# Nanobody design against biotin carboxyl carrier protein

The binder, a nanobody, covered a patch of strands and loops on the bacterial biotin carboxyl carrier protein of acetyl-CoA carboxylase. This surface offered exposed backbone along a strand edge, an aromatic and aliphatic area beside it, and charged side chains around the rim. All structures were computed, and all effects on binding were estimated from those models rather than measured.

Target sequence: MGTFYRASAPGEKPLVEVGQKVKPADVVCVIESMKIFTELRSDQGGTVIKILADDEEAVMKNQELIEIDID

Starting nanobody: QVQLQESGGGLVQAGGSLRLSCAASGRGSHFIGMGWFRQAPGKEREFVAAINRRTGSTKYVDSVKGRFTISRDNSKNTVYLEMNSLKPEDTAVYYCGAANSYDEDYEETLPVDYWGQGTQVTVSS

Folding the sequences together gives this model.
């Protein structure tokens, strides 16, 4: 279980929005678990279709967070 | 591409102060962890300080505690190292490092994914 963050820091703009085109290595969200903060980056290029959790929402292991339509 | 640009190094007398800056730029450059390492001639690069950009949590190597302060300005995507009460043994090339993860517990380290070019700090007696 961890916490989902839409931005790298409080008050900053979300790292991605629905409709945004992303490239490999773009940061898409941050996950915190047990005081370890990890930036998740896109593996592939594509377009963000849906964001499946809210900012600061508790999320489960293997929960889908961001849906990307792969190029 | 990610770029880390250090500035603020120079020559200073013992007891003096310097402020280093590291500005991150480029696509994907909003790192959760940023920090400073240093390398003196003939020695390995060693951890100095790190900050979690989201929480403001900081870590320091023992030898600089009370003298150095790391801080961030997220609006400029920049971290700073305020170095006070400088000693000749602080002489080194100081490297900015950026990391995709940050563990707030225990370790005097940062799992650096990207390095800057380094800035020389020289403290004369």
């Amino acid at each position: 279980m961890g916490t989902f963050y839409r931005a790298s820091a409080p008050g900053e703009k979300p790292l991605v929005e629905v409709g945004q085109k992303v490239k490999p290595a773009d940061v898409v969200c941050v996950i915190e678990s047990m005081k370890i903060f990890t930036e998740l980056r896109s593996d592939q290029g594509g377009t963000v279709i849906k964001i499946l959790a809210d900012d600061e929402e508790a999320v489960m292991k293997n929960q889908e967070l961001i849906e990307i339509d792969i190029d | 591409q990610v770029q880390l640009q250090e500035s603020g190094g120079g020559l200073v007398q013992a007891g003096g102060s310097l402020r280093l800056s590291c500005a991150a730029s480029g696509r994907g450059s909003h790192f959760i962890g940023m920090g400073w390492f240093r390398q003196a001639p003939g020695k390995e690069r060693e951890f100095v300080a790190a900050i979690n950009r989201r929480t403001g949590s900081t870590k320091y190597v023992d030898s600089v505690k009370g003298r150095f302060t790391i801080s961030r300005d997220n609006s400029k995507n920049t971290v700073y190292l305020e170095m006070n009460s400088l000693k000749p043994e602080d002489t080194a090339v100081y490297y900015c490092g950026a990391a995709n993860s940050y563990d707030e517990d225990y370790e005097e380290t940062l799992p650096v994914d990207y390095w800057g070019q380094g800035t020389q700090v020289t403290v004369s007696s």

Numbering is sequential along each chain and follows no antibody scheme. In the starting model, the binder's CDR3 ran along target residues K35 to E39, CDR2 lay over the target's Y5 to P10 and F37, and CDR1 reached its K23, D26 and E39. Each mutant was built on and compared with the working design, meaning the best so far.

Mutant 1. Predicted affinity for the target after D105Q: essentially unchanged. In CDR3, D105 had only grazed the target's M34 and K35, whereas the glutamine rested against K35. Elsewhere, binder R27 stopped packing against target D26. The new contact brought no net benefit, and the replacement was not kept.

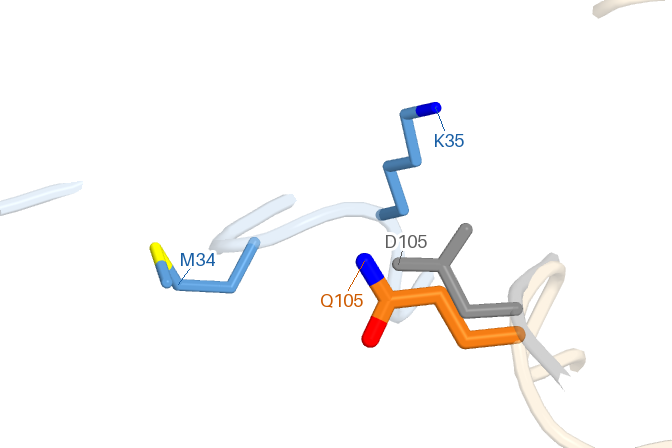
D105Q beside target M34 and K35, with the old side chain gray, the new one orange and target residues blue. Dashes in these pictures mark polar contacts in a single prediction; the discussion ignores those that don't recur across predictions.

Mutant 2. The binder was altered by Y102L, and its modelled grip was thereby loosened. Y102, in CDR3, had formed a backbone-to-backbone hydrogen bond with target F37. Leucine can in principle make the same bond, but this mutant could not be placed reliably on the target, so the cause remained unclear.

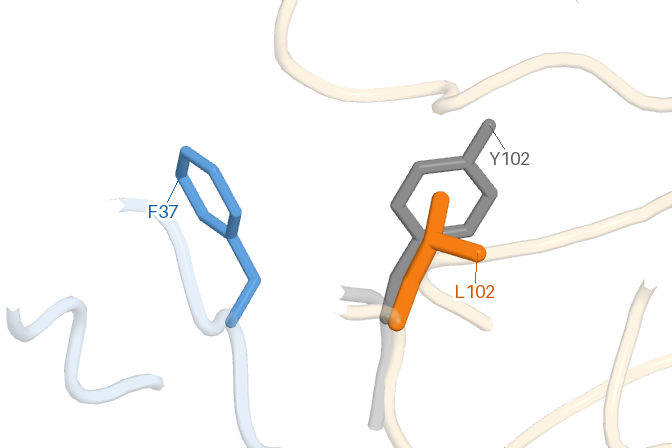
Y102L with target F37.

Mutant 3. Basically, R27Q/R54F/D105Q pushed predicted binding upward, and this became the working design. In CDR1, Q27 gave up the salt bridge to target D26 but removed a positive charge near target K23, kept its packing there and hydrogen-bonded to the backbone of P24. In CDR2, F54 lost the arginine's bond to the target's A7 backbone but kept Y5, S8, A9, P10 and F37 and added V30, a largely nonpolar setting that plausibly suited a ring. Q105 met target K35 and the backbone of M34.

Elsewhere, binder H30 traded its bond to target S8 for bonds to E39 and R41, binder I32 reached V30, and binder R53 lost its salt bridge to E12. D105Q alone had been neutral, which pointed toward the other replacements without separating them.

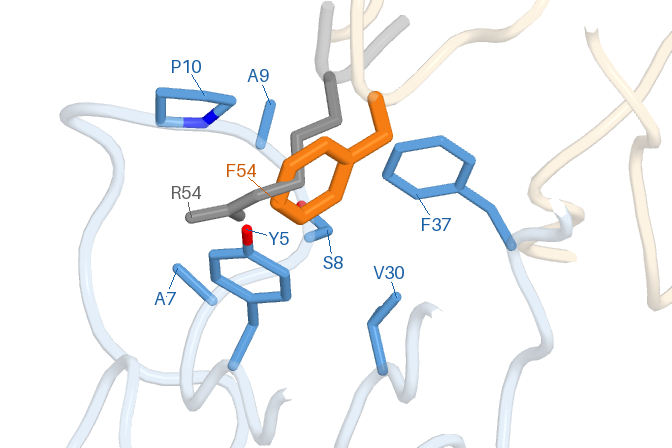
R54F among target Y5, A7, S8, A9, P10, V30 and F37.

Mutant 4. Change: Y102H. Expected effect on the binder's hold: looser. Histidine preserved the backbone bond to target F37, but binder H30, over in CDR1, lost its hydrogen bond to target E39. The cost may therefore have been indirect.

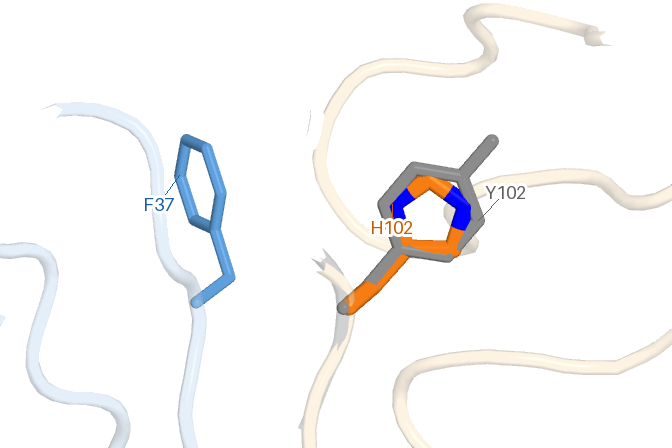
Y102H with target F37.

Mutant 5. Computed affinity after Y102A: about the same, so the tyrosine stayed. The backbone bond to target F37 survived again. Binder S101 stopped packing against target T38, while binder R53 engaged S8 and regained E12. The ring appeared dispensable, although these shifts may have masked a cost.

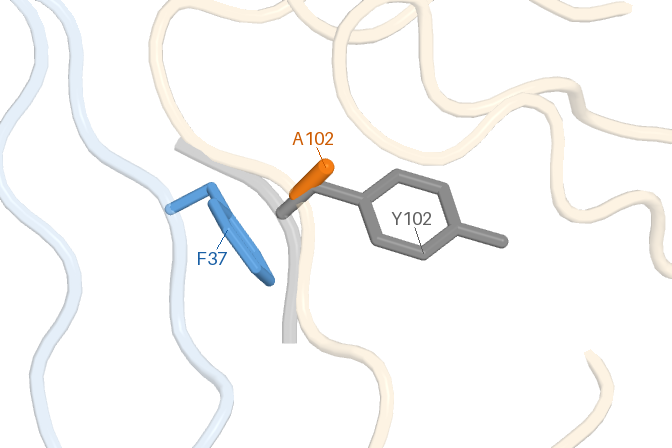
Y102A with target F37.

Mutant 6. G28L/I32L/Y102V loosened the binder's predicted grip a great deal. In CDR1, G28 had hydrogen-bonded through its backbone to target R41, and leucine exchanged that bond for packing against A25 and R41. L32 retained the isoleucine's contacts with target V30, F37 and E39 and added T38. V102 kept the backbone bond to F37, and binder S101 gained a bond to T38. The lost bond at position 28 was a suspect, but this mutant could not single it out.

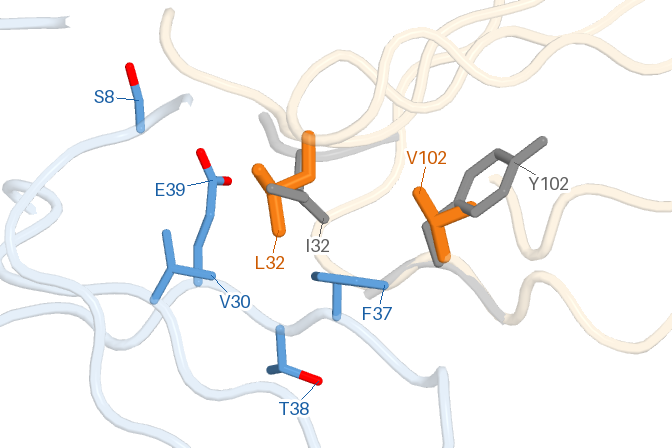
I32L and Y102V near target V30, F37, T38 and E39.

Mutant 7. R53G pushed modelled binding upward and was carried forward. In the working design, this CDR2 arginine no longer paired with target E12 and only skimmed S8 and A9, as did the glycine. The contacts did not explain the gain. Shedding a long, unpaired side chain or freeing the loop next to binder F54 might have helped.

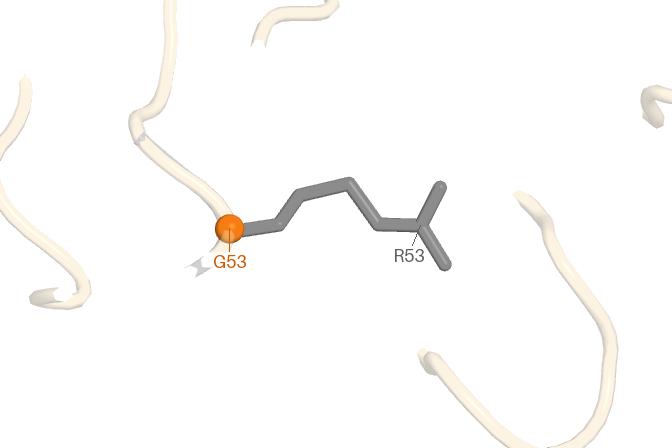
R53G, with no target residue near enough to draw.

Mutant 8. Change: T109S. Predicted effect on the hold: neither tighter nor looser. This CDR3 position had no lasting contact with the target before or after losing a methyl group. The threonine was retained.

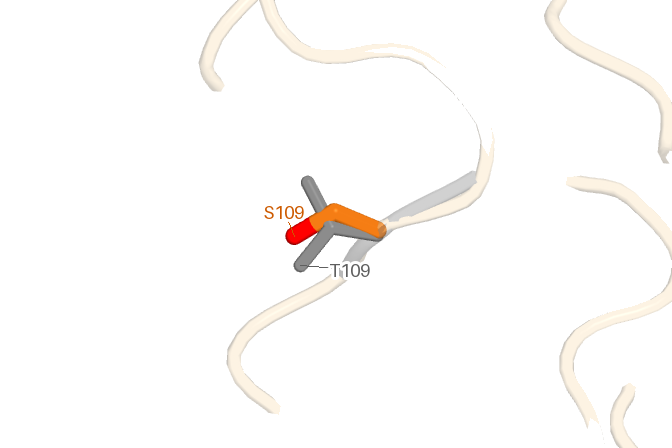
T109S, with no target residue close enough to show.

Mutant 9. Expected affinity after P111D: about unchanged. Exchanging a rigid proline for an acid is chemically drastic, but neither residue engaged the target steadily from this part of CDR3. The working design stood.

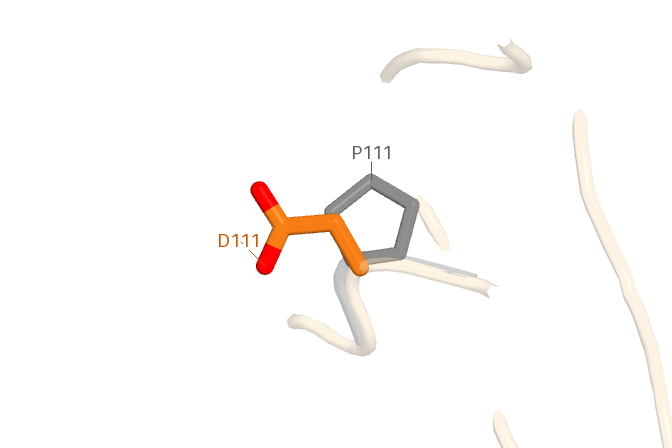
P111D, with no target residue in range to draw.

Mutant 10. The binder was altered by G28L alone, which greatly loosened its computed grip. The backbone bond to target R41 disappeared, the leucine merely brushed D26 and R41, and binder H30 lost its bond to target E39. Glycine probably allowed a close approach or a loop shape that leucine could not. This replacement could by itself have accounted for the drop in mutant 6.

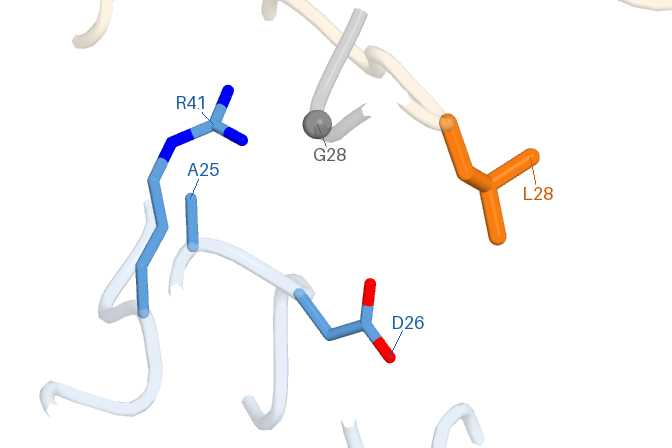
G28L beside target A25, D26 and R41.

Mutant 11. Basically, Q27R/H30K/N100S pushed predicted binding downward. R27 recovered the salt bridge to target D26 but lost the bond to the P24 backbone. K30 kept the backbone bond to target R41 but made no hydrogen bond to E39, despite its complementary charge. In CDR3, S100 reproduced the asparagine's bonds to E39 and R41. The lost contacts suggested CDR1 as the source, though no replacement was isolated.

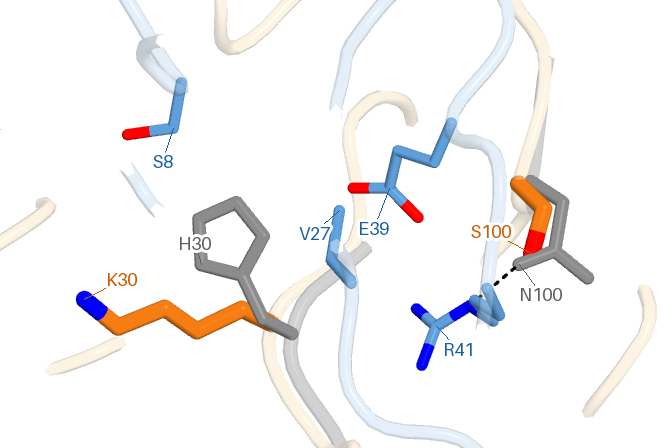
N100S and H30K near target S8, V27, E39 and R41.

Mutant 12. Change: N52D. Modelled effect on the hold: looser. Both residues at this CDR2 position made only glancing contact with target F37, so the contacts gave no explanation. A negative charge may have been costly so near a nonpolar surface.

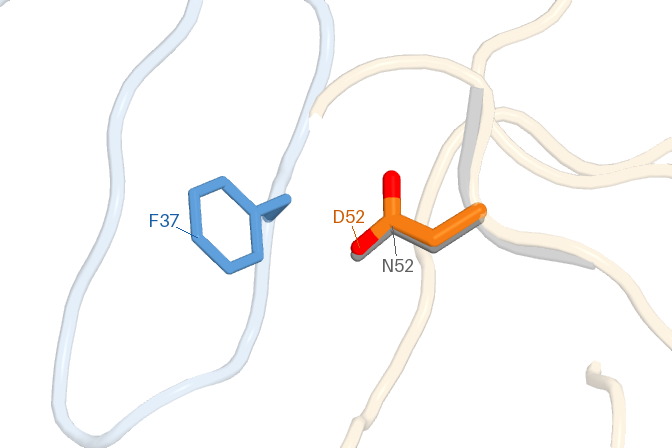
N52D with target F37.

Mutant 13. Predicted affinity after Y106E: improved, and this mutant became the working design. Neither residue held a steady target contact from this CDR3 position. An effect on loop shape or longer-range electrostatics was possible, but the contacts did not show one.

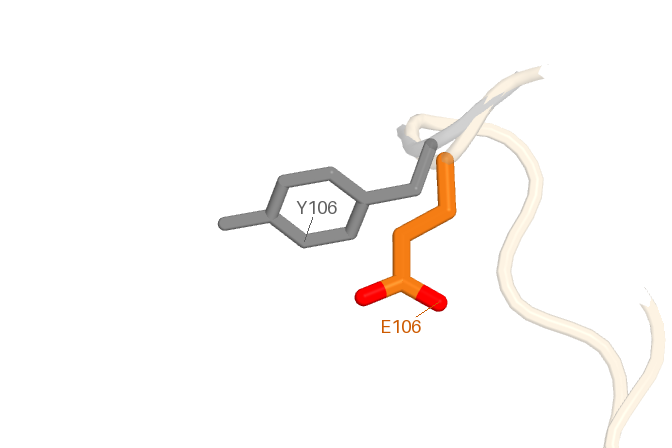
Y106E, with no target residue near enough to show.

Mutant 14. T55G left the binder's expected grip much looser. In CDR2, T55 had rested against target F37, whereas glycine only grazed A9. Binder F54 also lost target V30 and binder H30 lost its bond to E39, and new packing of binder S101 against T38 did not compensate. The threonine seemed both to cover F37 and to help seat its neighbour.

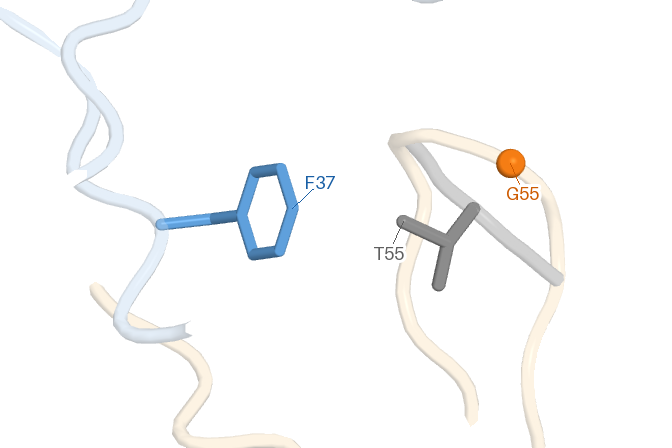
T55G with target F37.

Mutant 15. T55Q pushed computed binding downward, though less steeply than glycine had. Glutamine still lay against target F37, and binder S101 again packed against T38. Contact with F37 was thus apparently not enough, and the short, branched threonine probably fitted better than a long, flexible amide.

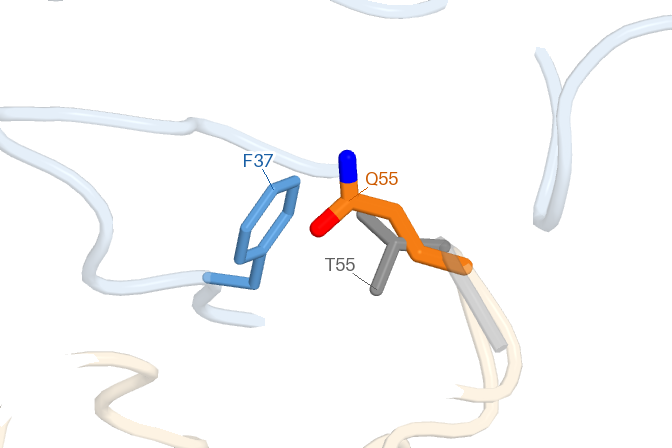
T55Q with target F37.

Mutant 16. Change: F31N/F54W/Y102L. Predicted effect on the hold: far looser. In CDR1, F31 had been only marginally in contact with target E39 and R41, while F54 had covered the area around Y5 and F37, and Y102 had paired with the F37 backbone. The mutant had no dependable bound position, so new contacts could not be read. Y102L had done this on its own in the starting design, so the larger ring at 54 and the lost ring at 31 could not be judged.

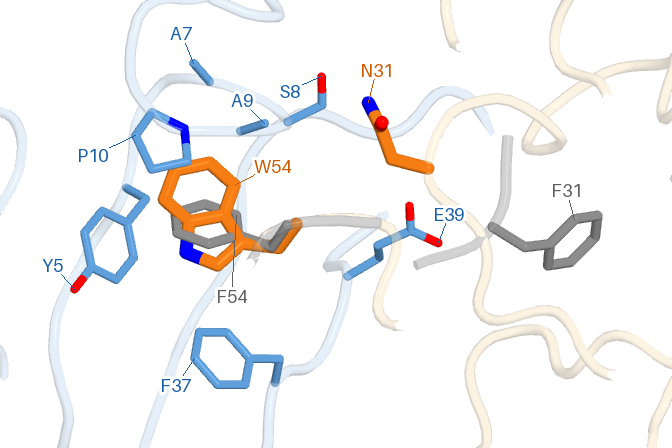
F54W and F31N laid onto the earlier design's pose, near target Y5, P10, F37 and E39.

The best design overall was mutant 13, carrying R27Q/R53G/R54F/D105Q/Y106E. It was predicted to bind far better than the start, and its interface was modelled with confidence.

Final nanobody: QVQLQESGGGLVQAGGSLRLSCAASGQGSHFIGMGWFRQAPGKEREFVAAINGFTGSTKYVDSVKGRFTISRDNSKNTVYLEMNSLKPEDTAVYYCGAANSYDEQEEETLPVDYWGQGTQVTVSS

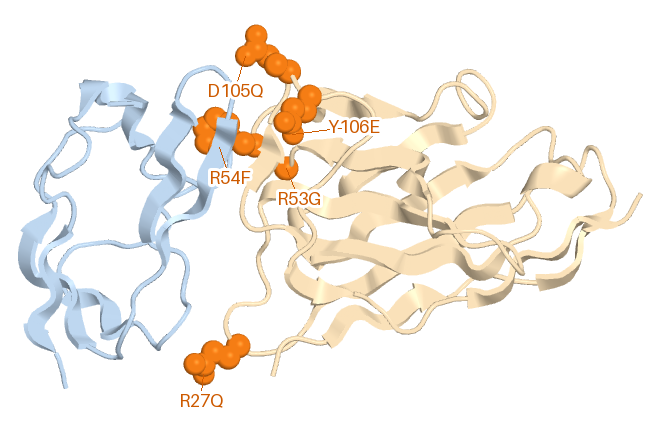
The final complex, with the target pale blue, the binder pale orange and side chains that differ from the start as orange spheres.

For this target, the predictions favored a binder that paired its backbone with the exposed strand: N100 with target E39, S101 and Y102 with F37, and E104 with K35, while D103 lay against I36. Around target F37 they favored close packing from I32, a compact threonine at 55 and phenylalanine at 54, the last supported only as part of a combined change. In CDR1 they favored glycine at 28 for its bond to target R41, and the pairing of neutral Q27 near K23 with H30 bonded to E39. Glycine at 53 and glutamate at 106 helped for reasons the contacts did not reveal, and positions 109 and 111 tolerated the replacements tried.

The predictions disfavored leucine at 28, aspartate at 52, glycine or glutamine at 55, and leucine or histidine at 102, although alanine was tolerated there. Restoring salt bridges at the rim brought no net predicted gain, so the models favored preserving the backbone bonds and the packing around target F37 first.